Side-chain swaps in an antibody Fv directed at a MarR family regulator

The target is a MarR family transcriptional regulator from unclassified Hyphomicrobiales, possibly a single domain of the protein.

Target sequence: MEISDQERGILARIGSSYSIATWWIAQDCGFGGNSAKARNALRKLERRGFTEGVAASRSGRVFWWRLTQAGRAALVGGGDAAP

Starting Fv, numbered sequentially along each chain: VH: QVQLVQSGAEVKKPGASVKVSCKASGYTITSYPMSWVRQAPGQGLEWMGVIARSGNTYYAQKLQGRVTMTTDTSTSTAYMELRSLRSDDTAVYYCARNFENGMDVWGQGTTVTVSS VL: DIQMTQSPSSLSASVGDRVTITCRASEDIGIFLSWYQQKPGKAPKLLIYAADTLQTGVPSRFSGSGSGTDFTLTISSLQPEDFATYYCQQNVSPPTFGQGTKLEIK

In silico complex, binder last:
């Protein structure tokens, strides 16, 4: 179960908040403000069980996210990898 | 004890520029996005833009091309520069920290008056 | 941009009254709506975020409700210190504010 440096950054950013809009992830986590790219990355993490969408538009576009328990655990445990 | 303290009032002529400072204390300034919001006399609040934690900026469409937002981490200070000033830029300018789903800490405001 | 429209633009009420202010978003913003109070000459103060969650230190007479496009701020028993202008703000996209509601105490 590997997470990239960018994915770790996303999990950490979500974990510093109660929940967070996709727009803020796009600004803060290396997407240059591209919400579509940020949402795509968040959906990949969601499929792996680390994030969950908590609000969506009527078209089904998720724009708010929270960590799952697994996502919070991955953030804490991922730093233990020794060389 | 989180606090934002802004620079003093400014009087400018049309066509000039203004640069407002916002000194943060009680937290690390780059740990949260910083928004700038203005309020013309007798009017409501107008969001001007934000500098994200990454340093990326996003400006209100109305202000594109006239505004620059920056941070100086060594002095814990955010800056907003508005160029090509017009009389309708007369307003109180606020910095505000974005935390959770709101702007939880605000500076005291900086009055900028643009007059001939 | 998501437009935020408040109603009413102003109102007068007496101490002890129940006051309701509404905010409508031009598109679905889920629960990601904040309310601010601003007294004359002062910076705005965050009252409520995530539609219904009170910021620390805010009196319990303030409450928020709604989701999607229609939101309400309620003051259950108006106090003299509640004279202020109130703003809603969406936090889903580039933030935008409602035009404000001025509350005057009779």
């Amino acid at each position: 179960m590997e997470i990239s440096d960018q994915e770790r950054g996303i999990l950490a950013r979500i974990g510093s908040s109660y929940s967070i809009a996709t727009w803020w992830i796009a600004q803060d986590c290396g997407f240059g403000g591209n919400s579509a790219k940020a949402r795509n990355a968040l959906r990949k993490l969601e499929r792996r069980g680390f994030t969950e969408g908590v609000a969506a538009s009527r078209s089904g576009r998720v724009f708010w996210w929270r960590l799952t328990q697994a996502g919070r655990a991955a953030l804490v445990g991922g730093g233990d990898a020794a060389p | 004890q989180v606090q934002l303290v802004q620079s003093g009032a400014e009087v400018k002529k049309p066509g000039a520029s203004v640069k407002v400072s916002c000194k943060a204390s009680g937290y690390t300034i780059t740990s949260y996005p910083m928004s700038w919001v203005r309020q013309a006399p007798g009017q409501g609040l107008e969001w001007m833009g934000v500098i994200a934690r990454s340093g990326n900026t996003y400006y209100a469409q109305k202000l594109q091309g006239r505004v620059t937002m920056t941070t100086d981490t060594s002095t814990s200070t955010a800056y907003m520069e508005l160029r090509s000033l017009r009389s309708d830029d007369t307003a109180v300018y606020y910095c505000a920290r974005n935390f959770e789903n709101g702007m939880d800490v605000w500076g005291q405001g900086t009055t900028v008056t643009v007059s001939s | 941009d998501i437009q935020m429209t408040q109603s009413p633009s102003s109102l007068s009420a007496s101490v002890g009254d129940r006051v309701t202010i509404t905010c409508r978003a031009s598109e679905d913003i889920g629960i990601f709506l904040s309310w601010y109070q601003q007294k004359p000459g002062k910076a705005p103060k965050l009252l409520i975020y995530a539609a219904d969650t009170l910021q620390t230190g805010v009196p319990s007479r303030f409450s928020g409700s709604g989701s999607g496009t229609d939101f309400t701020l309620t003051i259950s028993s108006l106090q003299p210190e509640d004279f202020a202008t109130y703003y809603c703000q969406q936090n889903v996209s580039p933030p935008t504010f409602g035009q404000g509601t001025k509350l005057e105490i009779k």

All structures and binding outcomes described here come from a structure prediction model and are not measurements.

The first design carries light-chain P94Q in CDR-L3, where Pro94 rests against target Trp23. The swap is predicted to be deleterious. The Fv can no longer be placed reliably on the target, so the cause is uncertain, although the loop may need proline's rigidity in this background.

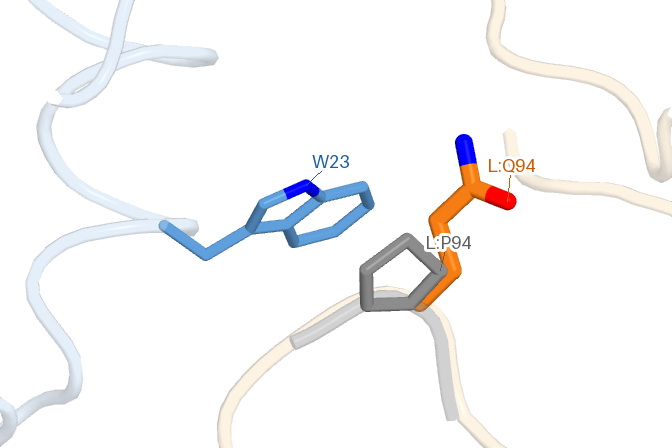
Light-chain P94Q beside target Trp23, with the old side chain in gray, the new one in orange and the target in blue. These views use one predicted model apiece and draw its polar contacts as dashes; the text follows the consensus of the predictions, so the two can differ.

The next design pairs heavy-chain S54N and Y58H in CDR-H2. Ser54 hydrogen-bonds to the backbone of target Gln27 and touches target Asp28, while Tyr58 lies against target Trp23. The pair scores below the starting Fv. No dependable binding geometry emerges, and the effects of the two swaps cannot be separated.

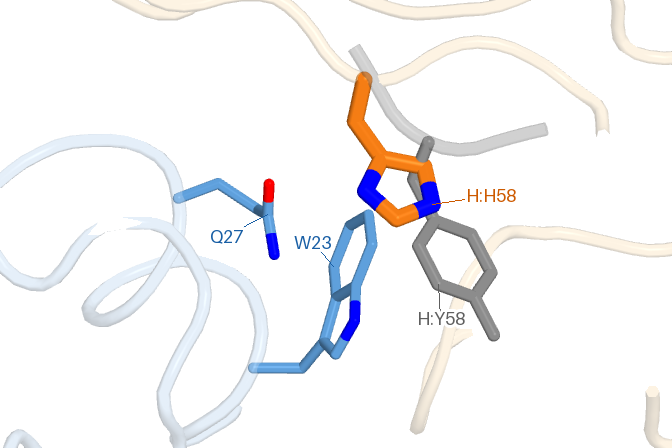
Heavy-chain Y58H with target Trp23 and Gln27.

Light-chain S93N alters a CDR-L3 serine that only grazes target Trp23. This design scores below the starting Fv, which remains the working design. Its placement is too uncertain for contacts to explain the loss.

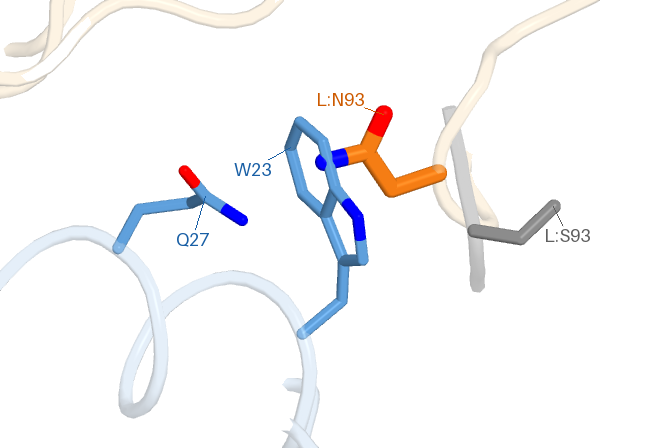
Light-chain S93N, superimposed on the earlier design's pose, with target Trp23 and Gln27.

Heavy-chain P33F in CDR-H1 is combined with heavy-chain Y58H. Pro33 contacts target Trp24, and Tyr58 contacts target Trp23. The combination is predicted to be strongly beneficial and becomes the working design. Phe33 spans target Trp24 and Gln27, while His58 stays on Trp23. Heavy-chain Glu100 gains contact with target Ile20 and a backbone hydrogen bond to Trp24. Heavy-chain Arg53 trades its earlier contacts with target Asp28 for a salt bridge, and heavy-chain Ser54 loses its bond to target Gln27. A phenyl ring plausibly covers this helical surface more fully than proline, but neither swap is tested alone, so the gain belongs to the pair.

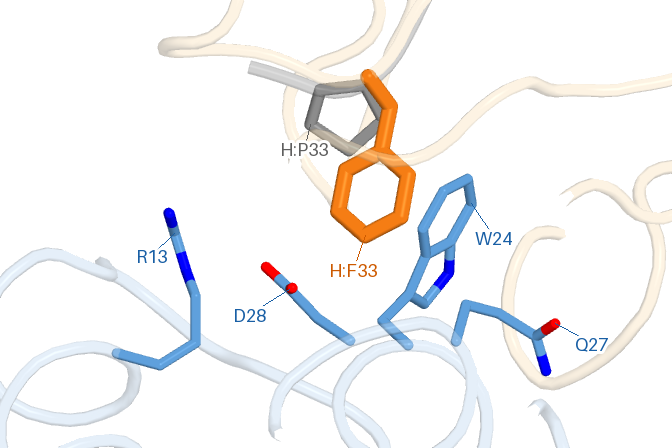
Heavy-chain P33F with target Arg13, Trp24, Gln27 and Asp28.

Light-chain P94K and P95Q replace adjacent CDR-L3 prolines. Both touch target Trp23, and Pro95 also reaches Trp24. The result scores far below the working design and has no reliable docking arrangement. Two flexible polar residues may loosen the loop while removing rings that fit well against tryptophan.

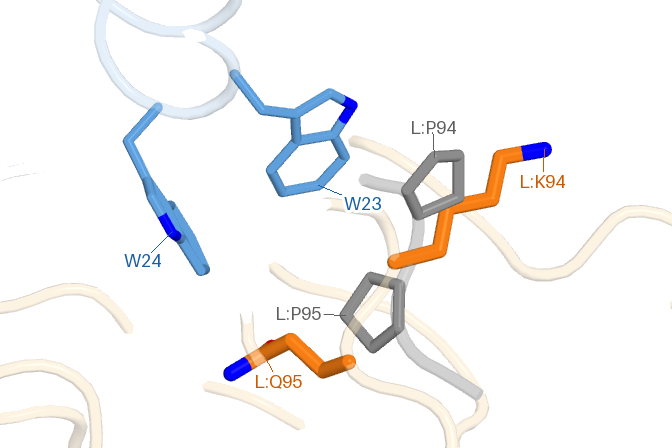
Light-chain P94K and P95Q with target Trp23 and Trp24.

Another design combines heavy-chain F33W and S54N. Phe33 sits against target Trp24 and Gln27, whereas Ser54 now only brushes target Gln27 and Asp28. Together the swaps are predicted to be strongly deleterious, and the modelled complex becomes uncertain. Tryptophan may be too large here, but S54N has now appeared in two unfavorable pairs and could also be responsible.

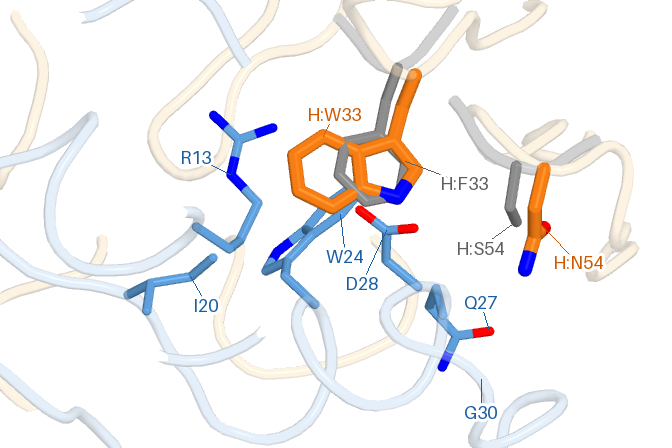
Heavy-chain F33W and S54N with target residues including Trp24, Gln27 and Asp28.

Light-chain F32Y adds a hydroxyl to a CDR-L1 ring that nestles among target Ser19, Ile20, Ala21, Ala56, Val62, Phe63 and Trp64. It scores below the working design. Tyr32 retains only Trp64, and hydrogen bonds from heavy-chain Glu100 to target Trp24 and from light-chain Asp28 to target Ser59 disappear. A salt bridge forms between light-chain Glu27 and target Arg61, apparently without compensating. The largely nonpolar patch probably accommodates the hydroxyl poorly.

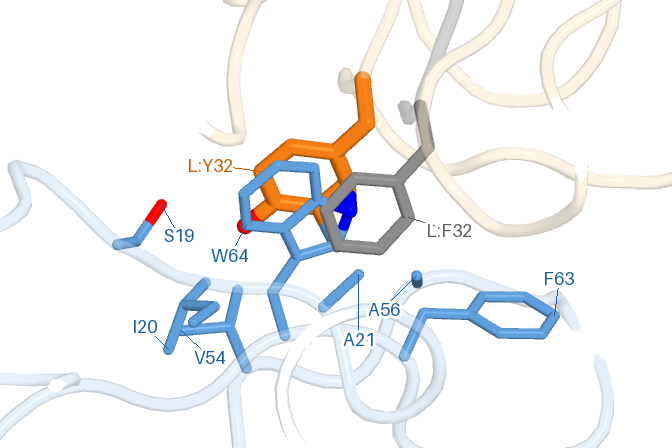
Light-chain F32Y with target residues including Ile20, Ala21, Phe63 and Trp64.

In CDR-L3, light-chain V92I enlarges a side chain that touches target Val62. The swap is predicted to be neutral and is not kept. Ile92 has the same partner, suggesting that the added carbon finds little more to cover. Heavy-chain Phe33 and Arg53 gain contact with target Asp28, while light-chain Asp28 loses its bonds to target Ser59.

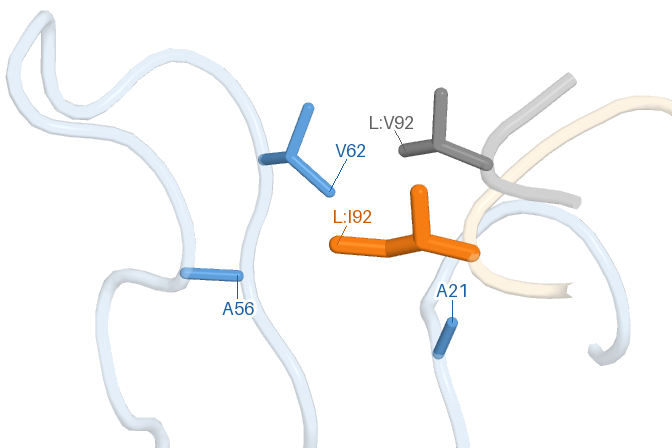
Light-chain V92I with target Ala21, Ala56 and Val62.

Light-chain F32L puts an aliphatic group in place of the ring in the target patch around Ile20, Phe63 and Trp64. The design scores about level with the working design, so Phe32 stays. Leu32 covers a smaller area, comprising target Ser19, Ala21 and Trp64. Taken with the tyrosine result, this suggests that nonpolar character matters more here than aromaticity.

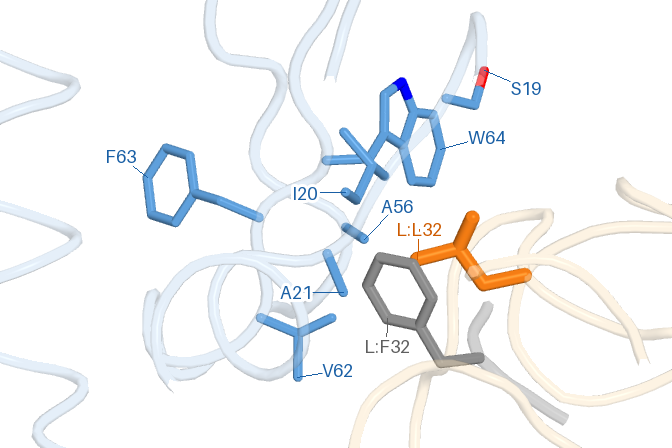
Light-chain F32L with target residues including Ser19, Ala21 and Trp64.

Heavy-chain N101R in CDR-H3 comes together with light-chain S93N. Asn101 hydrogen-bonds to the side chain and backbone of target Ser19, and Ser93 lies at the edge of target Trp23. The predicted effect is neutral, and neither swap is retained. Arg101 rests on target Ser17 without the Ser19 bonds, Asn93 meets Trp23 more fully, and light-chain Asp28 again releases target Ser59. New packing may roughly offset the lost hydrogen bonds.

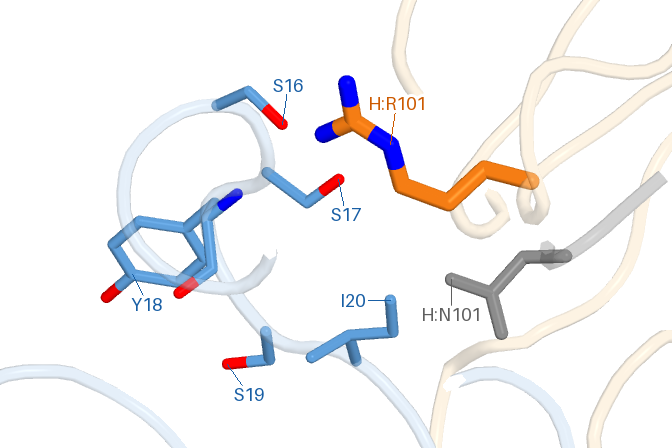
Heavy-chain N101R with the target segment from Ser16 to Ile20.

Light-chain N91S shortens a CDR-L3 residue that touches target Trp24 and hydrogen-bonds to it through its own backbone. This design scores about the same as the working design and is set aside. Ser91 preserves both interactions, as is reasonable when the hydrogen bond does not involve the swapped side chain.

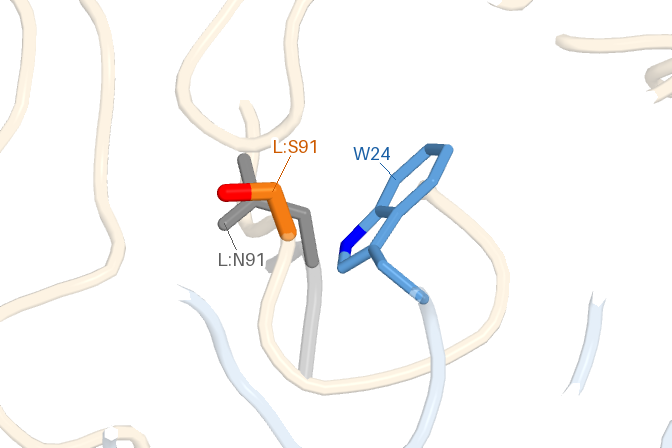
Light-chain N91S with target Trp24.

Heavy-chain N101R is next paired with light-chain P95G. Asn101 bonds to target Ser19, and Pro95 lies against target Trp23 and Trp24. The pair is predicted to be deleterious. Arg101 now touches target Tyr18, and Gly95 makes no consistent contact. Because N101R was tolerated in another pairing, loss of the proline ring is the likelier cause, although it is not tested separately.

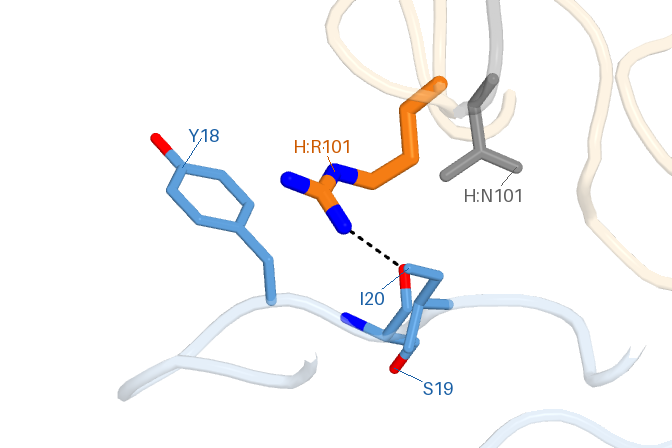
Heavy-chain N101R with target Tyr18, Ser19 and Ile20.

Light-chain D28W replaces a CDR-L1 aspartate that hydrogen-bonds to Ser57 and Ser59 in a target loop. The design scores below the working design. Trp28 merely skims target Ala55 and Ala56, and light-chain Asn91 loses its packing against target Trp24. A bulky indole seems a poor substitute for a carboxylate that accepts hydrogen bonds from serines.

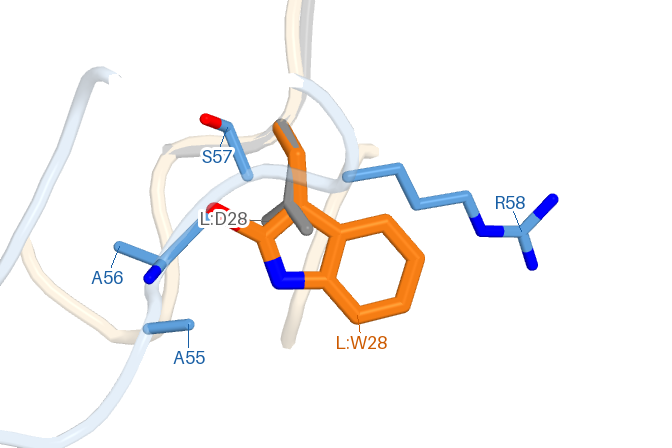
Light-chain D28W, with the old binder superimposed on the new pose, beside target Ala55, Ala56, Ser57 and Arg58.

Heavy-chain N98M changes a CDR-H3 asparagine that abuts target Trp24. The swap is predicted to be deleterious. Met98 still touches Trp24, but heavy-chain Glu100 loses its backbone bond to that residue, and the light chain loses contacts with target Phe63 and the Ser59 backbone. The longer side chain may disturb how CDR-H3 sits on the helix.

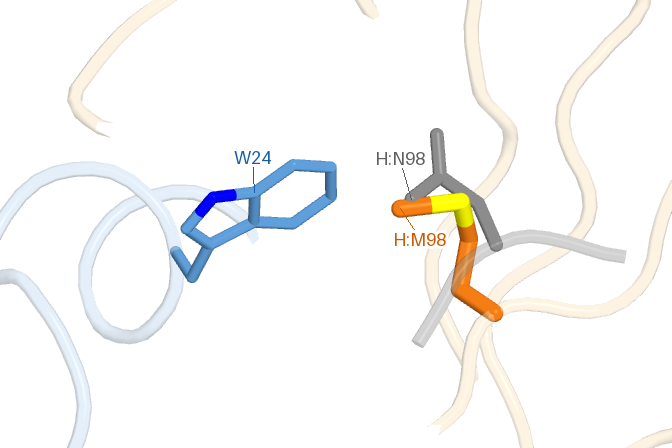
Heavy-chain N98M with target Trp24.

Light-chain I31F alters a CDR-L1 residue whose contact is a backbone-to-backbone hydrogen bond with target Ala56. It scores above the working design and is carried forward. Phe31 lies against target Ser19, Ala56 and Trp64, while neighboring light-chain Phe32 gives up some packing. Heavy-chain Phe33, Arg53 and Ser54 also gain contacts with target Asp28. The ring probably helps by covering surface that isoleucine left unused.

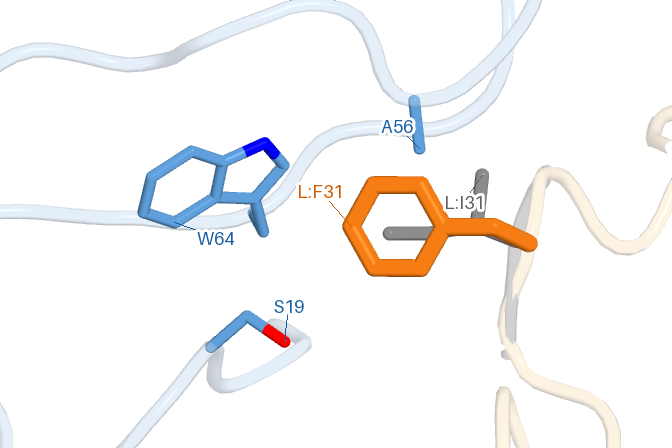
Light-chain I31F with target Ser19, Ala56 and Trp64.

Light-chain P94Q is now made in this working design, where Pro94 still rests on target Trp23. Here the swap is predicted to be beneficial, and it is kept. Gln94 maintains the Trp23 contact and light-chain Ser93 settles against the same ring, although heavy-chain Glu100 loses a bond to target Ser17 and light-chain Asn91 loses packing on target Trp24. The same swap was deleterious in the starting Fv, so the intervening changes may anchor the complex well enough for a more flexible loop to be useful.

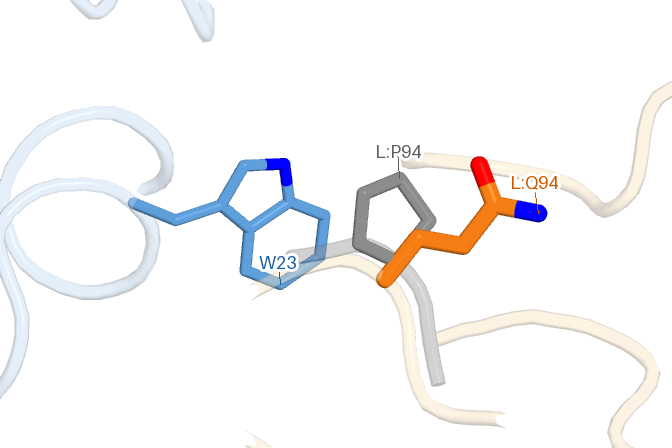
Light-chain P94Q with target Trp23.

Light-chain S93N returns with Ser93 now in full contact with target Trp23. The swap is predicted to be neutral, and serine stays. Asn93 holds the same contact and nothing else shifts, suggesting that either small polar residue suits this background.

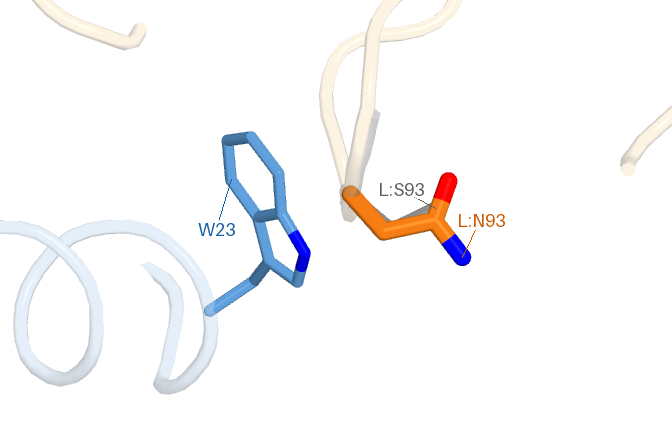
Light-chain S93N with target Trp23.

Light-chain S93R puts a long, charged side chain in place of the same serine against target Trp23. This design scores below the working design. Arg93 still touches Trp23 and the heavy chain gains hydrogen bonds to target Gln27 and Ser17, but light-chain Phe32 loses target Ile20 and light-chain Thr53 loses its bond to target Tyr18. Accommodating arginine may shift the Fv at the light chain's expense.

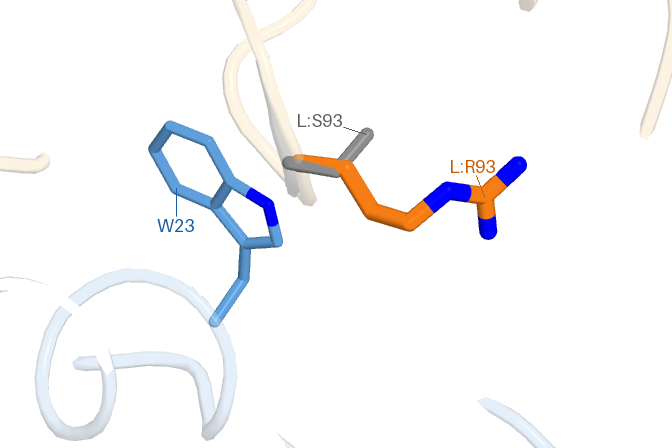
Light-chain S93R with target Trp23.

The best design overall carries heavy-chain P33F and Y58H with light-chain I31F and P94Q. It scores far above the starting Fv, and its interface is predicted with confidence.

Final sequence: VH: QVQLVQSGAEVKKPGASVKVSCKASGYTITSYFMSWVRQAPGQGLEWMGVIARSGNTHYAQKLQGRVTMTTDTSTSTAYMELRSLRSDDTAVYYCARNFENGMDVWGQGTTVTVSS VL: DIQMTQSPSSLSASVGDRVTITCRASEDIGFFLSWYQQKPGKAPKLLIYAADTLQTGVPSRFSGSGSGTDFTLTISSLQPEDFATYYCQQNVSQPTFGQGTKLEIK

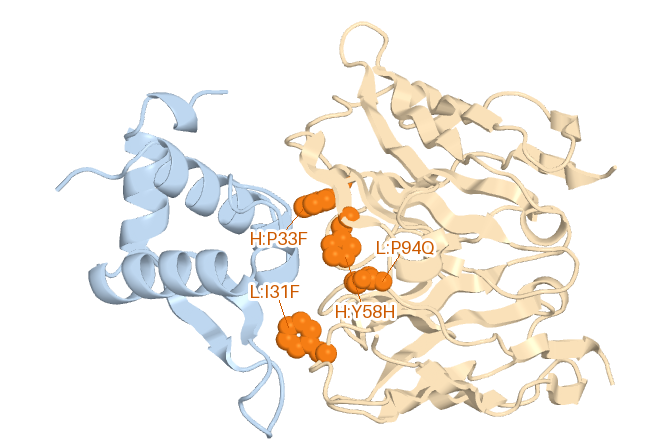
The whole final complex, with the target in pale blue, the Fv in pale orange and side chains that differ from the start as orange spheres.

The predictions favor a binder that covers the target helix bearing Trp23, Trp24 and Gln27, largely with rings. Heavy-chain Phe33 and His58 are favored as a pair, supported by light-chain Pro95 and a compact heavy-chain Asn98. Light-chain position 93 suits a small polar residue, and glutamine at light-chain position 94 helps only in the improved background. At the target patch around Ala21, Ala56 and Trp64, the predictions favor light-chain Phe31 beside a nonpolar residue at position 32, either phenylalanine or leucine. Polar contacts border these surfaces, with light-chain Asp28 facing target Ser57 and Ser59, and heavy-chain Arg53 forming a salt bridge with target Asp28. Light-chain positions 91 and 92 tolerate the conservative swaps tried.

The predictions disfavor light-chain Tyr32, Trp28 and Arg93, as well as heavy-chain Met98. Designs that replace light-chain Pro95 or introduce heavy-chain Trp33 or Asn54 also score lower, although that evidence comes only from paired swaps. A swap disfavored early can merit another test once the rest of the interface has changed.